Q: The target is a RinA-family phage transcriptional activator from Trichococcus, possibly a single domain of it: MKNYTRDYLKGVLREYPSLEKEIHKRRESILNPDSMRVDENTGGIRGSEVGRPTEAVAVKIMDDEGINNLLMHKNAIEITLSQFNKDVQNVVKLRYFEQLCQADVSEQLGLTVAAIRVSENAFLNRLARKLKLMG

The starting design is a 73-residue minibinder: SEIKRMFIENLRSLGAAEFFAQLQKQAKKEGISPDEAFDIVYEALLDLDDDEADELQDRFFEIFQRYLRRQRA

Predicted starting complex, target first:
């Protein structure tokens, strides 16, 4: 695995705790751009204007590359976590979700820094494989 | 180094018990812990780009996990 891929995946992992909130925020932005378009009185009753803004907004959400990318990363992380035992899951949570340094994680979990490095690299490698398959 | 390449080849050709025994023997000879020896070999595995790299990394990690459980038991 190349260093730039590893650094990218570390960034993705650090963002994981906020992914659901960010996805929700992006969906809201599409549904309610500048809040002005939400003020169609009827809330876009479908029978009145087929193929108009309400359907266009739904398609925009389903086709949004930003939302789909965030969902892909979120799902890949969660699936990959499920493939590892609790020790590796705890290393990833502390190292990336809570952003503790390796020395602090070593102290909390009773693992050597070397063991932590092996564990997080194994996770990153499998996450990279998962994302390649989903892409 | 030459030692890193030897352990990558050992991973290809040896069973799990034999690989671990050789890794422990080399770690003792070098004056490092087994944890440190695993870390060094795994970094070398991450640089591999051949067709077997994913399988070798998975096999290596299974050997490491078995060792780690024994250390924490």

How does it sit on the target?

A: Mainly through helices 3 and 4. The structures and outcomes here are all computed, and none comes from an experiment.

Binder Tyr42, Phe61 and Phe64 gather around target Val118 on a largely nonpolar patch. Acidic side chains flank them: binder Asp39 and Glu43 form salt bridges with target Arg117, while binder Asp54 and Asp58 pair with target Arg129, the latter also reaching target Arg126. Farther along helix 4, Gln65 hydrogen-bonds to target Asn85, and Arg72 pairs with target Asp87.

Q: What does Phe64→Tyr do to the binder?

A: This variant comes out far behind in the prediction. Phe64, on helix 4, rests against target Ala115 and Val118. Tyrosine adds a hydroxyl, which may be costly to bury beside side chains that cannot hydrogen-bond to it. That is only an inference, since no reliable bound arrangement emerges. The starting sequence remains the working design, the one each new variant is built on and compared with.

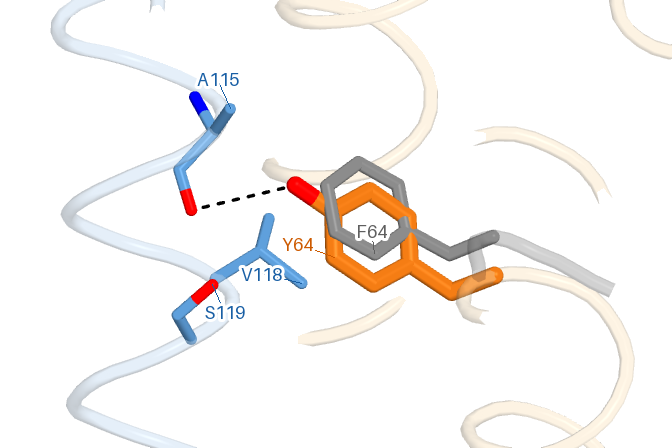
Phe64→Tyr, with the old side chain in gray, the new one in orange, and target Ala115, Val118 and Ser119 in blue. In every panel, a dashed line is a polar contact in that particular model; only those that persist from model to model count as bonds in the text.

Q: How about Asp35→Gly/Tyr42→Leu, both on helix 3?

A: Predicted affinity is much lower, and the pair is dropped. Binder Asp35 lies against target Thr112 and hydrogen-bonds to it, whereas glycine only grazes target Ala114. Leucine at 42 keeps target Val118 and Asn121 but trades Ala122 for Arg117. Binder Phe60 gains contact with target Val118, while binder Leu46 loses target Met1 and Asn121. This variant alone cannot divide the blame between its mutations.

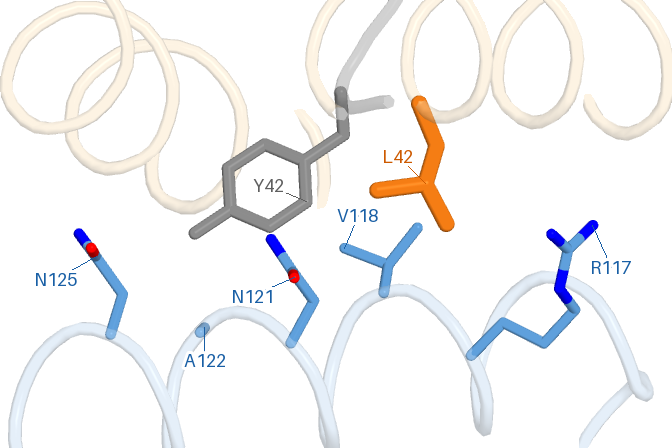
Tyr42→Leu beside target Arg117, Val118, Asn121, Ala122 and Asn125.

Q: And Tyr42→Leu/Gln57→Asn?

A: It is predicted to bind better and becomes the working design. Binder Leu42 lies against target Arg117, Val118 and Asn121, giving up the tyrosine's contact with Ala122. On helix 4, Gln57 hydrogen-bonds only to target Asn125, but the shorter asparagine bonds to both Asn121 and Asn125. Binder Phe60 also reaches target Val118, although hydrogen bonds to target Thr112 and Met1 are lost. The smaller side chains may let the helices fit more snugly, but the credit belongs to the pair.

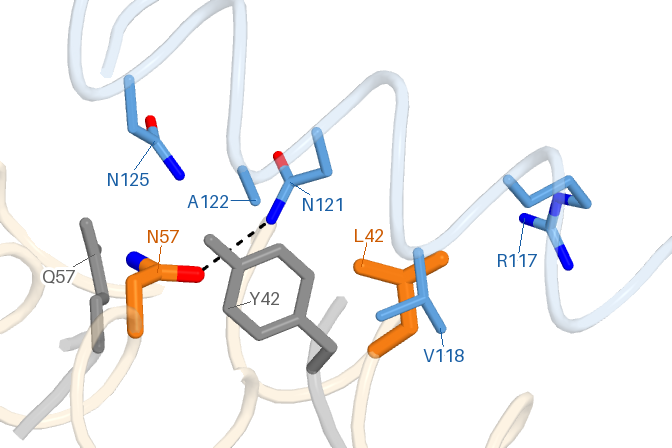
Tyr42→Leu/Gln57→Asn with target Arg117, Val118, Asn121, Ala122 and Asn125.

Q: What happens with Asp35→Gly by itself?

A: The mutation is expected to reduce affinity, so the aspartate stays. In the working design it touches target Thr112 and Ala114, and glycine keeps no lasting contact. Glycine also favors helices poorly, so a looser helix 3 may add to the cost.

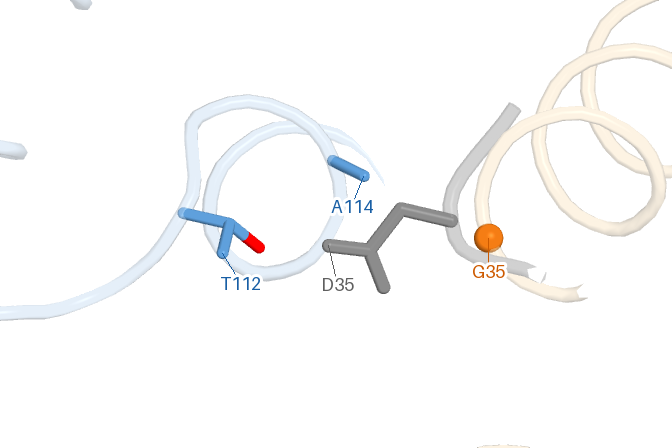
Asp35→Gly near target Thr112 and Ala114.

Q: What about Phe64→Tyr/Arg72→Tyr, on helix 4?

A: This variant is predicted to bind far worse and is set aside. It adds a hydroxyl to the ring lying on target Ala115 and Val118, and removes the positive charge that pairs with target Asp87. Either could hurt, but the binder cannot be placed with confidence, leaving no new contacts to interpret.

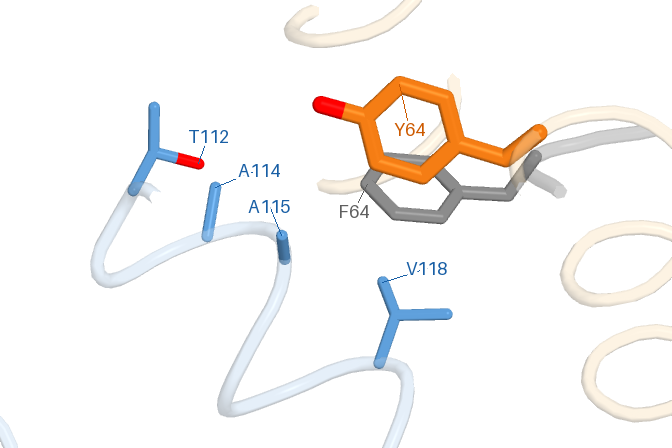
Phe64→Tyr with target Thr112, Ala114, Ala115 and Val118.

Q: How does Asp39→Ser/Phe64→Trp fare?

A: It falls far behind the working design in the prediction. On helix 3, Asp39 contacts target Ala114 and forms a salt bridge with Arg117, while the neutral serine merely brushes Ala114. Tryptophan at 64 still covers target Ala115 and Val118, but neighboring binder Gln65 loses its hydrogen bond to target Asn85. The missing charge, the bulkier ring or both may be responsible.

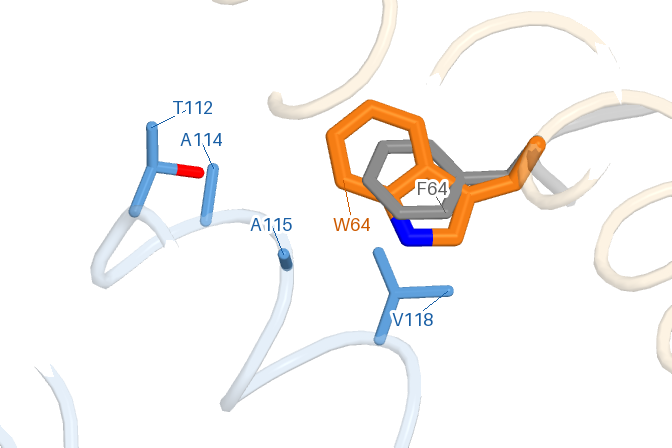
Phe64→Trp beside target Thr112, Ala114, Ala115 and Val118.

Q: And Glu62→Asp?

A: Predicted affinity is about the same, and the working design keeps Glu62. Although this position lies on helix 4, neither side chain makes steady contact with the target, which may be why shortening it while preserving its charge matters little.

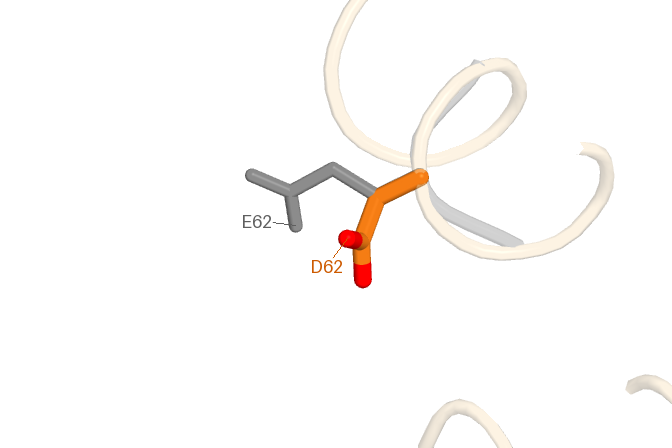
Glu62→Asp, with no target residue close enough to be drawn.

Q: What does Leu45→Lys do?

A: It is expected to reduce affinity sharply and is not kept. Leu45, on helix 3, has no lasting target contact, and lysine only skims target Asn125. Yet the binder shifts: its Leu42 leaves target Arg117, its Asn57 loses the bond to target Asn121, and its Phe61 leaves target Val88, while its Phe64 picks up target Ser119. The leucine may support the binder's own packing, a job that suits a charged side chain poorly.

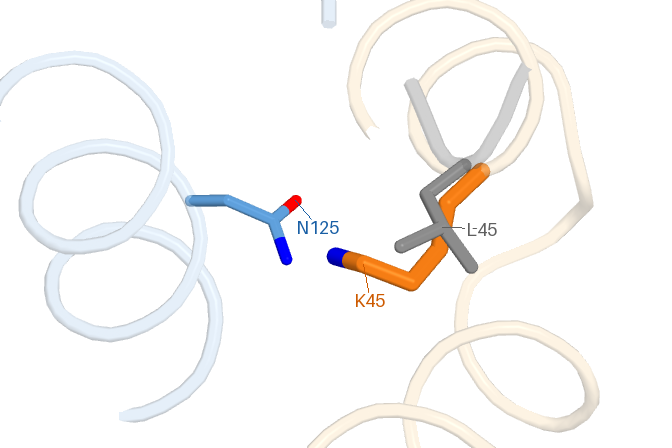
Leu45→Lys near target Asn125, with the old binder laid onto the new pose.

Q: How about Glu43→Asp/Gln65→Arg?

A: The prediction puts it far behind, so neither mutation is adopted. Glu43 on helix 3 pairs with target Arg117, and Gln65 on helix 4 hydrogen-bonds to target Asn85. Aspartate has less reach, and arginine replaces a neutral amide with a longer, charged group. Both interactions could suffer, but there is no dependable model of the complex to show it.

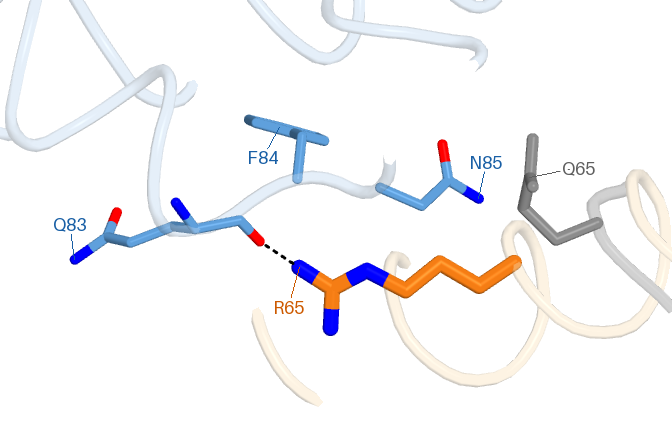
Gln65→Arg with target Gln83, Phe84 and Asn85.

Q: What happens with Asp39→Glu?

A: Predicted affinity is higher, and Glu39 joins Leu42 and Asn57 in the working design. Both acids contact target Ala114 and form a salt bridge with target Arg117, so the contacts alone do not explain the gain. Glutamate's extra methylene may allow a more relaxed salt bridge, and its stronger preference for helices may steady helix 3.

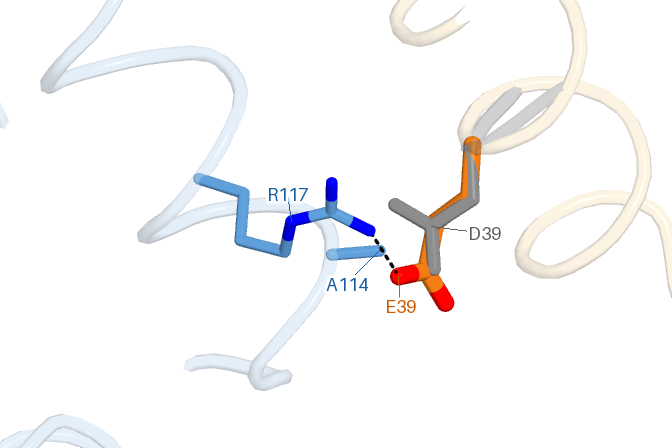
Asp39→Glu beside target Ala114 and Arg117.

Q: And Asp35→Gly/Phe64→Tyr on that background?

A: The pair is predicted to bind worse and is not carried forward. Glycine gives up the aspartate's contact with target Ala114. Tyrosine sits on target Ala115 and Val118 as phenylalanine does, so the site can accommodate it in this setting. Any cost of the hydroxyl is not apparent from these contacts.

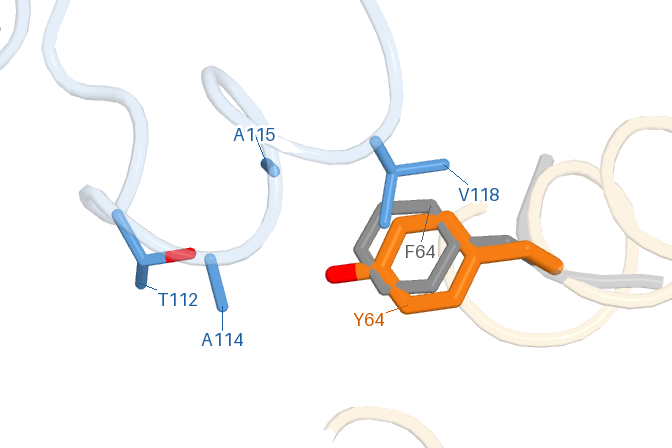
Phe64→Tyr near target Thr112, Ala114, Ala115 and Val118.

Q: How does Leu14→Ala fare?

A: It comes out behind in the prediction, and Leu14 stays. The position lies in a binder loop, where neither residue has a steady target partner, so the interface offers no explanation. Trimming the leucine might weaken packing within the binder.

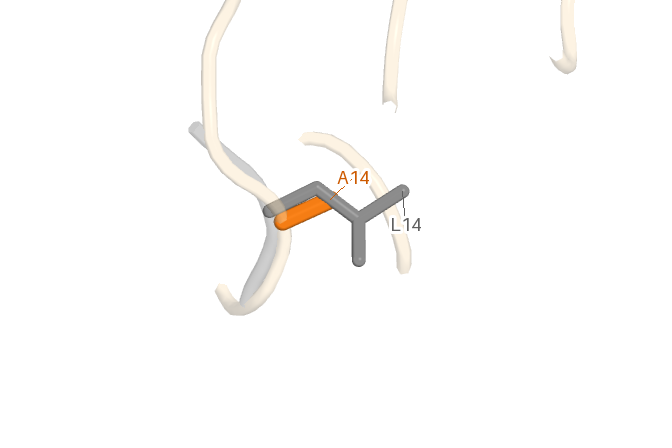
Leu14→Ala, with no target residue near enough to appear.

Q: What about Phe38→Leu?

A: Predicted affinity is lower, so the working design is unchanged. Phe38, on helix 3, makes no persistent target contact, and leucine just grazes target Ala114. The larger changes are elsewhere: binder Glu39 moves its packing from target Ala114 to Arg117, binder Glu43 loses its salt bridge to that arginine, and a backbone hydrogen bond between binder Leu48 and target Met1 disappears. The ring may help hold helix 3 in position.

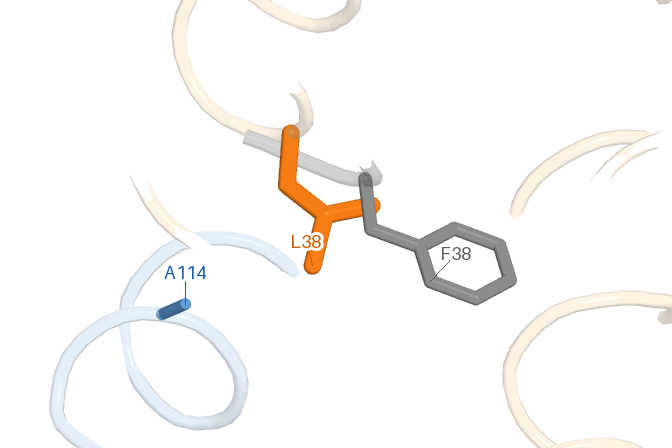
Phe38→Leu beside target Ala114.

Q: And Phe60→Val/Phe64→Tyr?

A: Together they are expected to reduce affinity greatly, and both phenylalanines stay. These helix 4 rings share target Val118. Valine at 60 no longer reaches it, and tyrosine at 64 retains only a glancing contact with target Ala115. The binder shifts, bringing its Asn57 and Phe61 to target Val118, but its Glu39 loses the salt bridge to target Arg117, and its Asp35 and Leu42 lose packing too. Disrupting the nonpolar center plausibly unsettles its surroundings, though the two mutations' effects cannot be separated.

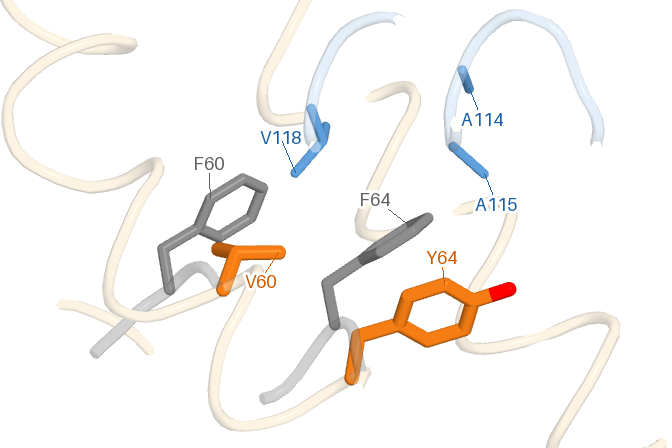
Phe60→Val/Phe64→Tyr with target Ala114, Ala115 and Val118.

Q: What does Asp35→Gly alone do now that the binder has Glu39?

A: It is predicted to bind worse here too, and is not kept. The contact with target Ala114 vanishes with the side chain. Glycine thus carries a penalty with either acid at binder position 39, consistent with lost packing or a more flexible helix.

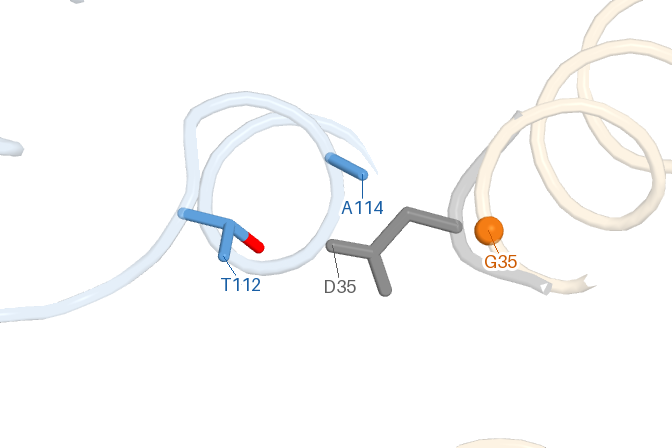
Asp35→Gly with target Thr112 and Ala114.

Q: How about Ile3→Met?

A: It comes out roughly level in the prediction, and Ile3 is retained. Neither side chain at this helix 1 position engages the target steadily. The backbone hydrogen bond from binder Leu48 to target Met1 is lost, which suggests that this bond contributes little.

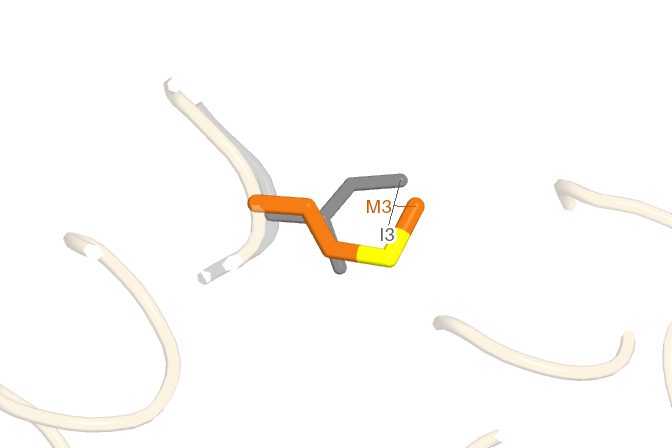
Ile3→Met, with no target residue close enough to be shown.

Q: Which design is best overall?

A: The one carrying Asp39→Glu/Tyr42→Leu/Gln57→Asn. It is predicted to bind far better than the starting design, and its interface is modelled with confidence.

Its sequence is: SEIKRMFIENLRSLGAAEFFAQLQKQAKKEGISPDEAFEIVLEALLDLDDDEADELNDRFFEIFQRYLRRQRA

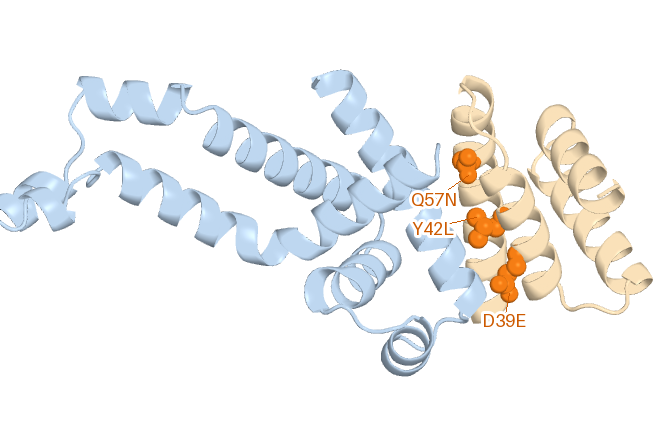
The whole final complex, with the target in pale blue, the binder in pale orange, and the side chains changed by Asp39→Glu/Tyr42→Leu/Gln57→Asn as orange spheres.

Q: What does this target want from a binder?

A: The predictions favor a nonpolar center. Binder Leu42, Phe60 and Phe64 surround target Val118, binder Phe61 covers target Phe84, Val88 and Ala122, and binder Leu68 joins Phe64 on target Ala115. Alongside, a short amide at binder position 57, favored together with Leu42, bonds to target Asn121 and Asn125.

Around that center, they favor acids facing the target's arginines: glutamates at binder positions 39 and 43 for Arg117, and aspartates at 54 and 58 for the Arg126 and Arg129 patch. Binder Gln65 and Arg72 complement target Asn85 and Asp87. The case for binder positions 54, 58, 61 and 68 rests on modelled contacts alone, and 43, 60, 65 and 72 change only in paired mutations.

The predictions argue against glycine at binder position 35, and no variant with tyrosine or tryptophan at 64 comes out ahead. They also favor keeping binder Leu14, Phe38 and Leu45, large nonpolar residues that appear to matter even without steady contact with the target.